# Side-chain swaps in a minibinder against a Bacillaceae tetratricopeptide repeat protein

The target was a tetratricopeptide repeat protein from Bacillaceae.

Target sequence: MNNNYRVKIEEARDLLKKGHPKEAIEYFSKLTNEAKAPGEVFLYAAMTYDNVGNEEEAIPFYEEALNRGIENAKELRDCYVCLASSHRIEGNLFKSLAYLEQAKEKLPGDSVIAVFTALTLFDGKEFSKAVNELGNTLLDETENKELLNYERALREYFKSI

Starting binder sequence: SDRDDLDDPADRAAYDAFDRQIQALRERIQTTDLTDPAVVEAFKAEARRIQERIQRYPRGSSVRRMAEKQLQYLFKAYLMLNWLEE

Computed backbone of the complex, before any changes:
Amino acid sequence: MNNNYRVKIEEARDLLKKGHPKEAIEYFSKLTNEAKAPGEVFLYAAMTYDNVGNEEEAIPFYEEALNRGIENAKELRDCYVCLASSHRIEGNLFKSLAYLEQAKEKLPGDSVIAVFTALTLFDGKEFSKAVNELGNTLLDETENKELLNYERALREYFKSI
Amino acid sequence: SDRDDLDDPADRAAYDAFDRQIQALRERIQTTDLTDPAVVEAFKAEARRIQERIQRYPRGSSVRRMAEKQLQYLFKAYLMLNWLEE
Repeated sequence: MNNNYRVKIEEARDLLKKGHPKEAIEYFSKLTNEAKAPGEVFLYAAMTYDNVGNEEEAIPFYEEALNRGIENAKELRDCYVCLASSHRIEGNLFKSLAYLEQAKEKLPGDSVIAVFTALTLFDGKEFSKAVNELGNTLLDETENKELLNYERALREYFKSI
Repeated sequence: SDRDDLDDPADRAAYDAFDRQIQALRERIQTTDLTDPAVVEAFKAEARRIQERIQRYPRGSSVRRMAEKQLQYLFKAYLMLNWLEE
């Protein structure tokens, strides 16, 4: 991302930190109208709208952040998680899962994405799939040798339930 | 909406009270000077206390099911607070 835009994002953050959300929103409105504005500008604009209670307005900004691209893996993950969460709140589990599947392609092996996928599957009453997701994530993240002694059997059980 | 499924006046009142608390917390976070890290930590503790009270309801209860959506709002508040501390 252009360092000039990173500085501008930090300026908006300082406004929010000092309790000036209207000024931050106006600043992001200007930034998001610039043709060269990177995905990160749209990400933080969306997070700002989201947290001031403009949740529906935030969704297209999260989507534009993804369309423009986000270079940092943590920021990309946060964008997917927030966008998927917004669709979960609206009861649109299909869209939430679609974005989490897209996130898995961009961030393979990311355990945070896997956990939010399981939560969304649980909301949709896909309980077997949710257990499979969480169980495989547990085995992927654990260093517990006693648990790993059962790894092959457990991965088969998660698939079969 | 999830609120429409709460016919019991007590359950509806509890849902509405948690919703009001969560939305008021979100608004206060955005309109308070957060420069002092102790202020940020106080907001995080308040959010945690709301989560703990919701979670004392039985799993599967109408209040807990209806309030789970509000827990996602609290998650986004936590994410925002972490960004502001960077």

All structures and effects on binding described here came from computation, with none measured experimentally.

## Arginine 26 to tyrosine and leucine 34 to histidine

The starting binder served as the first baseline. Its Arg26, in helix 1, formed a salt bridge with target Glu55 and hydrogen-bonded to the Asp50 backbone, while its loop residue Leu34 lay against target Lys17, sharing a backbone hydrogen bond. Swapping them to tyrosine and histidine lowered predicted affinity.

Tyr26 rested on target residues 51 to 53 and hydrogen-bonded to Glu55, His34 only grazed Lys17, and the binder shifted. Either the lost charge pair or the loosened loop could have been responsible.

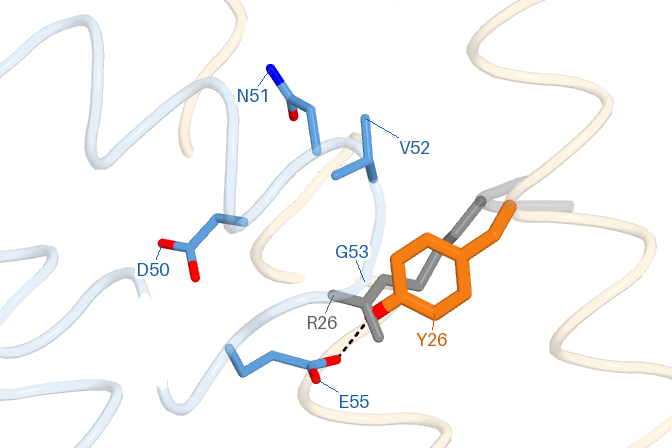
Arginine 26 to tyrosine, with the old side chain gray, the new one orange, and target Asp50, Asn51, Val52, Gly53 and Glu55 blue. Each close-up shows one of several predicted models, with close polar atoms joined by dashes; a bond that most other predictions lack is treated as absent in the text.

## Threonine 35 to glutamate and glutamine 72 to serine

Binder Thr35 skimmed target Lys17 and Lys18 from the loop. In helix 3, binder Gln72 hydrogen-bonded to target Ser85 and leaned on Arg88 and Ile89. The design with glutamate and serine was inferior by the score.

Glu35 settled against Lys17, while Ser72 kept Ser85 and Ile89 but no longer reached Arg88. Serine may have been too short, although the paired swaps left that unproven.

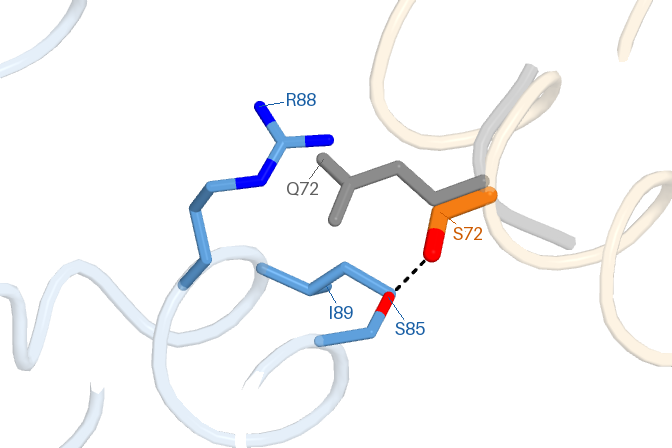
Glutamine 72 to serine, beside target Ser85, Arg88 and Ile89.

## Leucine 79 to lysine

Leu79, in the binder's helix 3, sat against target Met47 and Asp78. With lysine there, predicted affinity was lower.

Lys79 kept both neighbours and added a salt bridge to Asp78, but binder Gln72 and Phe75 lost contacts further along the helix. The new charge pair apparently did not repay the loss of leucine's compact, nonpolar shape.

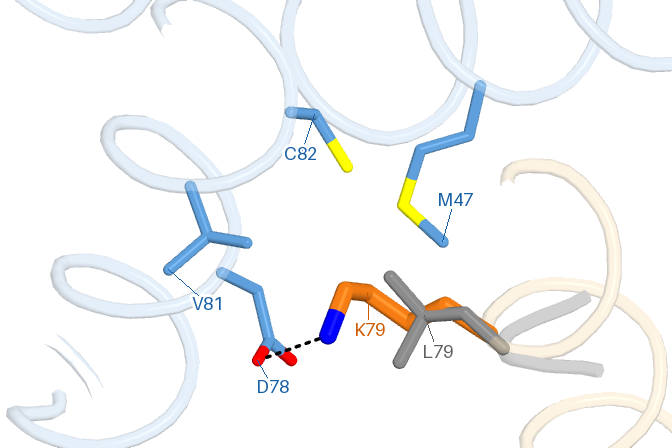
Leucine 79 to lysine, among target Met47, Asp78, Val81 and Cys82.

## Aspartate 33 to threonine and leucine 84 to glutamate

The binder's loop touched target Lys18 through Asp33, and its helix 3 met target Arg13 and Leu16 through Leu84. Threonine and glutamate at these positions made the design inferior to the baseline by the score.

Neither new residue held a lasting contact, and the binder moved. Glutamate might have been expected to pair with Arg13, but leucine had probably been using that arginine's hydrocarbon stem, together with Leu16, as a nonpolar surface. The loop swap could also have contributed.

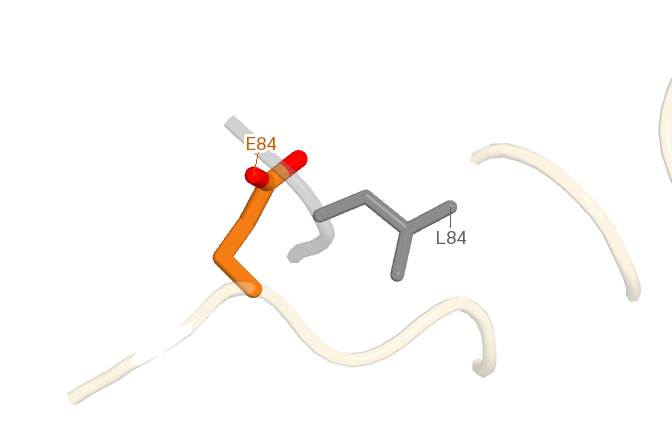
Leucine 84 to glutamate, with the old binder overlaid on the new pose and no target residue near enough to draw.

## Glutamine 30 to arginine and glutamate 86 to arginine

Binder Gln30 lay on target Asn51 and Val52 from helix 1, and the binder's terminal Glu86 formed a salt bridge with target Lys74. Predicted affinity fell when both became arginine.

In a shifted pose, Arg30 only brushed target Pro21 and Asn51, and Arg86 found no stable partner. Reversing the charge near Lys74 was one plausible cost, and extra bulk at position 30 another.

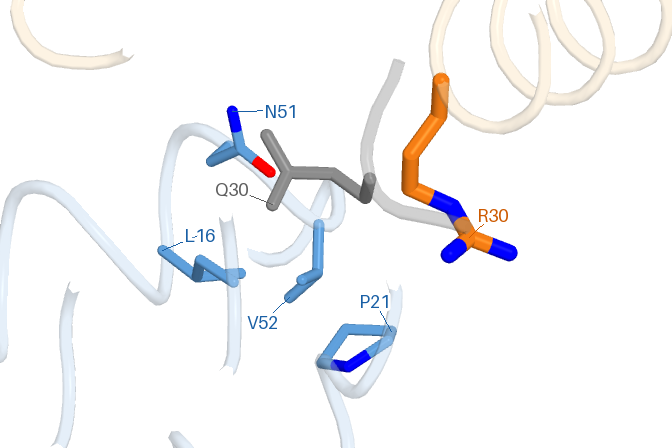
Glutamine 30 to arginine, near target Leu16, Pro21, Asn51 and Val52.

## Tyrosine 15 to phenylalanine and tyrosine 73 to glutamate

Binder Tyr15, in helix 1, had no consistent contact with the target, whereas Tyr73, in helix 3, covered target Glu55 and Ile89. With phenylalanine and glutamate in their places, the design was far inferior by the score.

The binder could not be placed reliably, so there were no new contacts to interpret. Repulsion between Glu73 and target Glu55 was a reasonable suspect, though an effect of Phe15 on the fold could not be excluded.

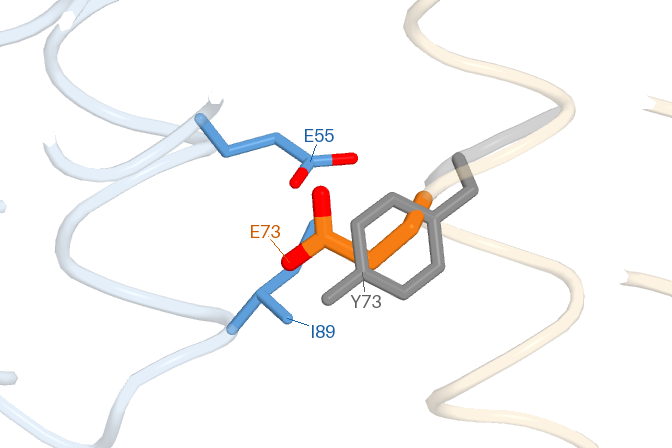
Tyrosine 73 to glutamate, with target Glu55 and Ile89.

## Leucine 34 to phenylalanine

This design changed only binder Leu34, the loop residue that held target Lys17 by packing and a backbone hydrogen bond. Phenylalanine gave a lower predicted affinity.

Phe34 made no steady contact, the binder shifted, and its Asp33 left target Lys18. As with histidine earlier, a ring seemed to fit poorly where the two backbones met. A side chain can matter to a hydrogen bond in which it takes no direct part.

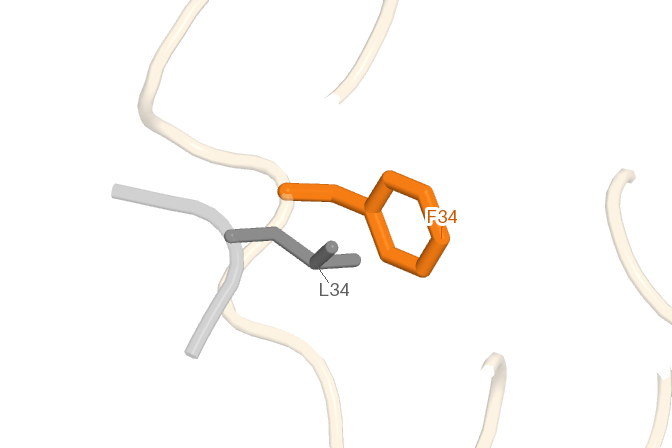
Leucine 34 to phenylalanine, with the old binder superposed on the new pose and no target residue within drawing range.

## Threonine 32 to leucine

Thr32, in the same binder loop, made only glancing contact with target Lys17, Lys18 and Gly19. The swap to leucine proved inferior by the score.

Leu32 found no lasting partner, and as the pose changed, binder Asp33 lost Lys18 and Leu34 lost its backbone bond to Lys17. Threonine may therefore have helped shape the loop for its neighbours.

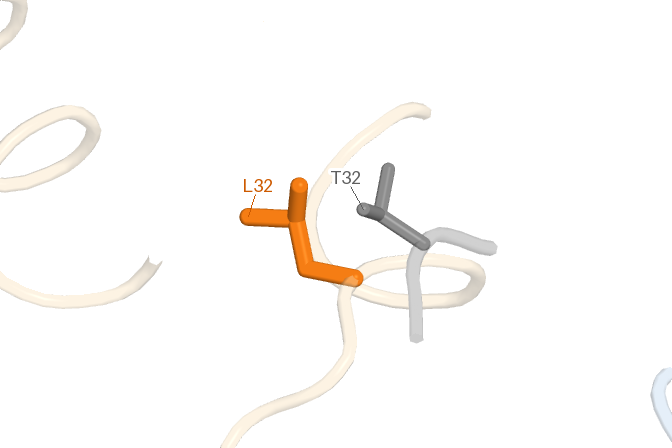
Threonine 32 to leucine, with the old binder laid over the new pose and no target residue close enough to show.

## Glutamine 72 to glutamate

The baseline was still the starting binder, whose Gln72 hydrogen-bonded to target Ser85 and touched Arg88 and Ile89. Swapping it alone to glutamate raised predicted affinity, and this design became the baseline.

Glu72 kept the Ser85 bond and the Ile89 contact while forming a salt bridge with Arg88. Glutamate has nearly the shape of glutamine, so it probably added a complementary charge without disturbing the fit. Serine had offered neither that reach nor that charge.

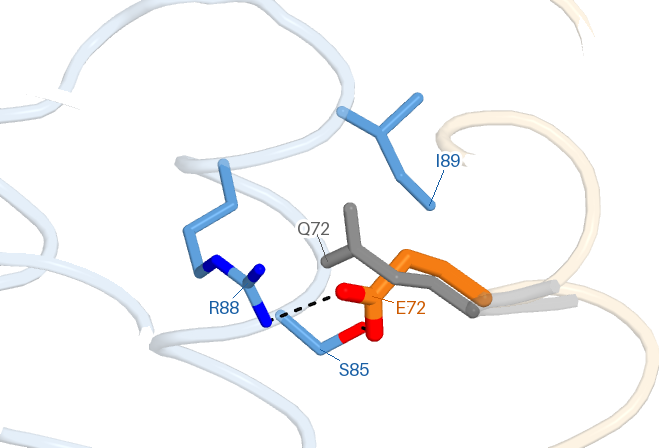
Glutamine 72 to glutamate, beside target Ser85, Arg88 and Ile89.

## Lysine 76 to threonine and alanine 77 to serine

From helix 3, binder Lys76 formed a salt bridge with target Asp50, hydrogen-bonded to Ser86 and lay along Cys82. The backbone of binder Ala77 bonded to target Asn51. With threonine and serine there, predicted affinity was much lower.

Thr76 touched target Met47 and hydrogen-bonded to Asp50, and Ser77 bonded to Asn51, but position 76 had lost its salt bridge and its hold on Cys82 and Ser86. Lysine's length and charge were probably missed, although neither swap was tried alone.

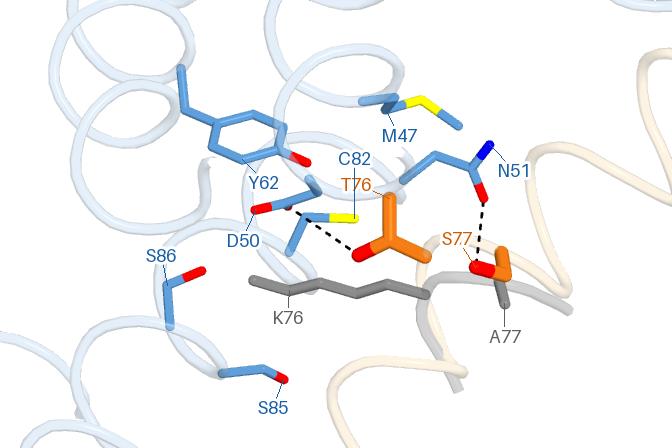
Lysine 76 to threonine and alanine 77 to serine, with target residues including Asp50, Asn51, Cys82 and Ser86.

## Methionine 80 to phenylalanine and leucine 84 to tyrosine

Further along helix 3, binder Met80 nestled among target Met47, Thr48 and Asn51. Binder Leu84 covered target Arg13 and Leu16 and bonded to Lys17 through its backbone. Making both aromatic left the design far inferior by the score.

Phe80 retained only Met47, Tyr84 had no stable contact, and the binder shifted, taking its Phe75 away from target Val81 and Phe116. This surface seemed unable to accommodate the two rigid rings together.

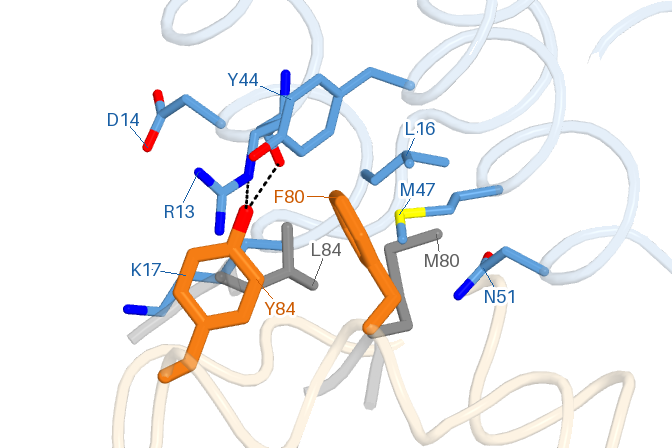
Methionine 80 to phenylalanine and leucine 84 to tyrosine, with target residues including Arg13, Leu16, Met47 and Asn51.

## Glutamine 30 to alanine and glutamate 85 to methionine

In the baseline, binder Gln30 touched target Pro21, Asn51 and Val52, while Glu85, at the end of helix 3, just reached target Lys17. The design carrying alanine and methionine was superior by the score, and both swaps were carried forward.

Ala30 lightly brushed its old partners along with target Leu16, Gly19 and His20, and Met85 lay against Lys17. Methionine may have suited the lysine's hydrocarbon stem, or alanine may have relieved crowding; their shares could not be separated.

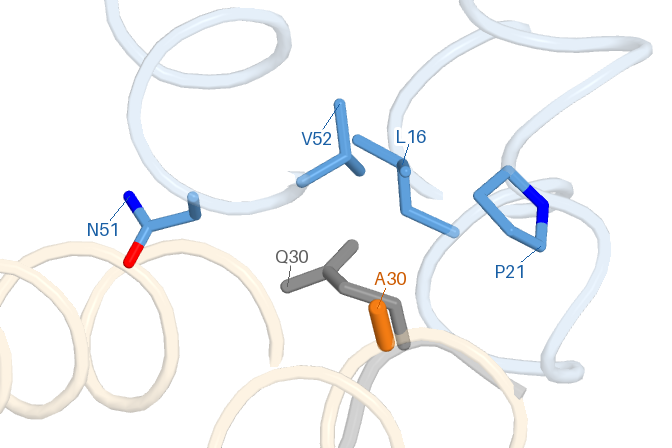
Glutamine 30 to alanine, near target Leu16, Pro21, Asn51 and Val52.

## Alanine 30 to asparagine and glutamate 72 to serine

Binder Ala30 sat lightly by target Pro21 and Asn51, and binder Glu72 paired with target Arg88 while touching Ile89. Predicted affinity dropped sharply with asparagine and serine.

Asn30 met Pro21 and gained hydrogen bonds to Asn51, but Ser72 kept only Ile89, and binder Asp33 slipped off target Lys18. Losing the Arg88 salt bridge was a likely cost, given what glutamate had achieved alone.

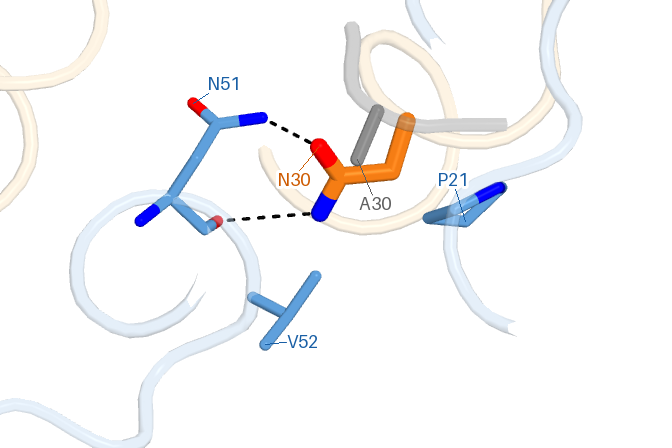
Alanine 30 to asparagine, with target Pro21, Asn51 and Val52.

## Methionine 80 to glutamine

Binder Met80 now filled the space between target Leu16, Met47, Thr48 and Asn51. Glutamine, similar in length but polar, was inferior by the score.

Gln80 kept only Met47 and Asn51, and binder Trp83 lost target Ile9. Taken with the phenylalanine design, this suggested that the site preferred a side chain both flexible and nonpolar.

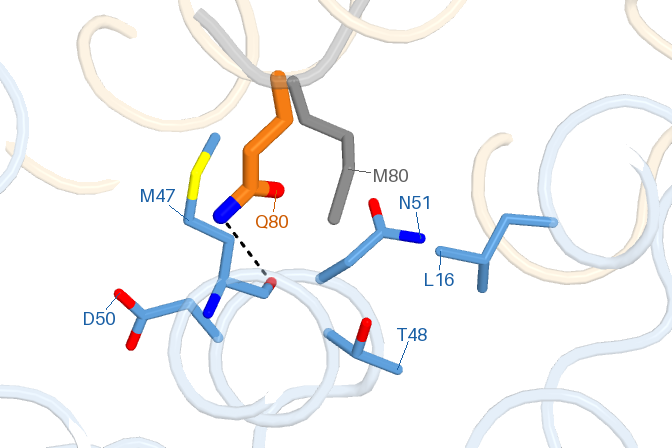
Methionine 80 to glutamine, among target Leu16, Met47, Thr48, Asp50 and Asn51.

## Threonine 32 to alanine

Binder Thr32 still only skirted target Lys17, Lys18 and Gly19. Trimming it to alanine lowered predicted affinity.

Ala32 gained a backbone hydrogen bond with Gly19 and binder Thr35 met Lys17, while binder Thr31 lost target Pro21. These contacts did not readily explain the result. Since both a larger and a smaller residue had fared worse, threonine's branching or hydroxyl may have supported the loop.

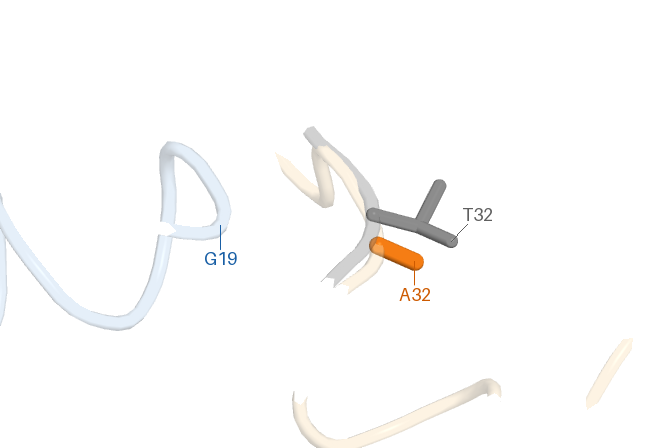
Threonine 32 to alanine, beside target Gly19.

## Threonine 31 to glutamate and aspartate 33 to lysine

At the end of helix 1, binder Thr31 rested on target Pro21, and nearby binder Asp33 touched target Lys18. Glutamate and lysine produced a design far inferior by the score.

Glu31 stayed on Pro21, but Lys33 only grazed target Lys17, and binder Met80, Trp83 and Leu84 all lost contacts. A positive charge beside two target lysines may have unsettled the interface, though Glu31 could have shared the blame.

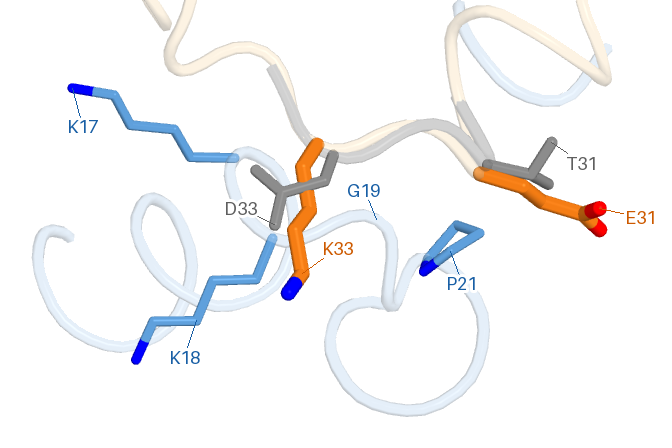
Threonine 31 to glutamate and aspartate 33 to lysine, with target Lys17, Lys18, Gly19 and Pro21.

## Tyrosine 73 to lysine and alanine 77 to glycine

Binder Tyr73 lay across target Glu55 and Ile89, and the backbone of binder Ala77 bonded to target Asn51. Predicted affinity was higher with lysine and glycine, so this design became the baseline.

Lys73 kept both partners, Gly77 scarcely met Asn51, and binder Lys76 lost its packing against target Asp50. No new contact accounted for the gain. A positive charge near Glu55 may have helped even without a salt bridge, consistent with the earlier glutamate result, but glycine's part remained unknown.

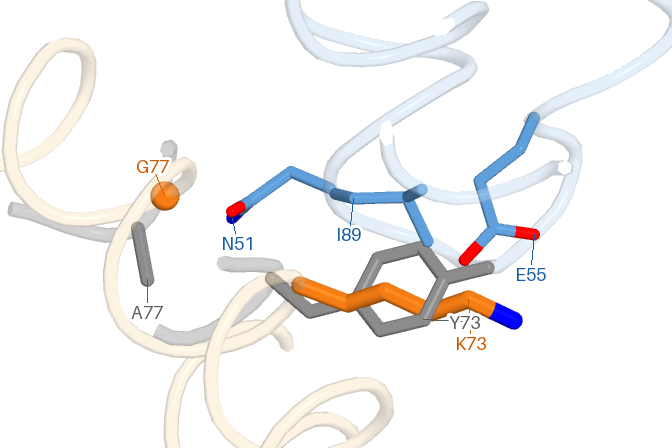
Tyrosine 73 to lysine and alanine 77 to glycine, with target Asn51, Glu55 and Ile89.

## Aspartate 33 to glutamate and lysine 73 to phenylalanine

Binder Asp33 contacted target Lys18, and binder Lys73 spanned target Glu55 and Ile89. Swapping them to glutamate and phenylalanine gave a much lower predicted affinity.

Both new residues kept the same partners. Elsewhere some contacts formed, while binder Lys76 lost target Ser85 and binder Leu79 lost target Met47. This hardly explained so large a drop, though removing the charge near Glu55 or lengthening the loop's acid could have mattered.

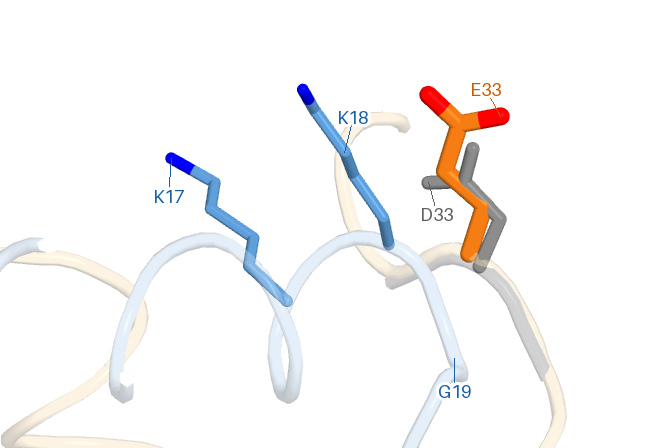
Aspartate 33 to glutamate, near target Lys17, Lys18 and Gly19.

## The swaps carried forward

The best design combined glutamine 30 to alanine, glutamine 72 to glutamate, tyrosine 73 to lysine, alanine 77 to glycine and glutamate 85 to methionine. It was far superior to the starting binder by the score, and its interface was predicted with confidence.

Final binder sequence: SDRDDLDDPADRAAYDAFDRQIQALRERIATTDLTDPAVVEAFKAEARRIQERIQRYPRGSSVRRMAEKQLEKLFKGYLMLNWLME

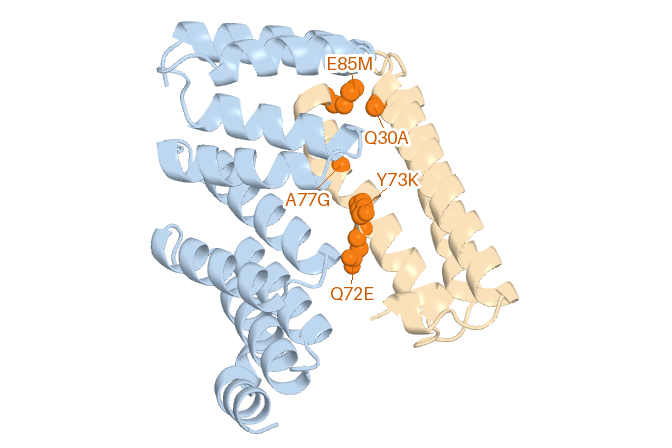
The whole final complex, with the target pale blue, the binder pale orange and the side chains that differ from the start as orange spheres.

## What this target wanted from a binder

The predictions favored an interface carried mainly by the binder's helix 3. One stretch matched target charges, with glutamate at 72 for Arg88, lysine at 76 for Asp50 and, less certainly, lysine at 73 near Glu55. Binder Arg26 also paired with Glu55 from helix 1. The next stretch was nonpolar: binder Leu79 and Met80 lay on target Met47, Trp83 on target Ile9, Arg13 and Tyr44, Leu84 on target Arg13 and Leu16, and Met85 on target Lys17. Trp83 was never varied.

The predictions also favored keeping the binder's Thr32, Asp33 and Leu34 loop intact. Small residues suited binder positions 30 and 77, though only Glu72 showed its benefit in isolation. Swaps disfavored on their own were lysine at 79, glutamine at 80, phenylalanine at 34, and leucine or alanine at 32. Paired swaps argued more tentatively against short side chains at 72 and 76, an acid or phenylalanine at 73, lysine at 33, an acid at 84, and rings at 80 and 84.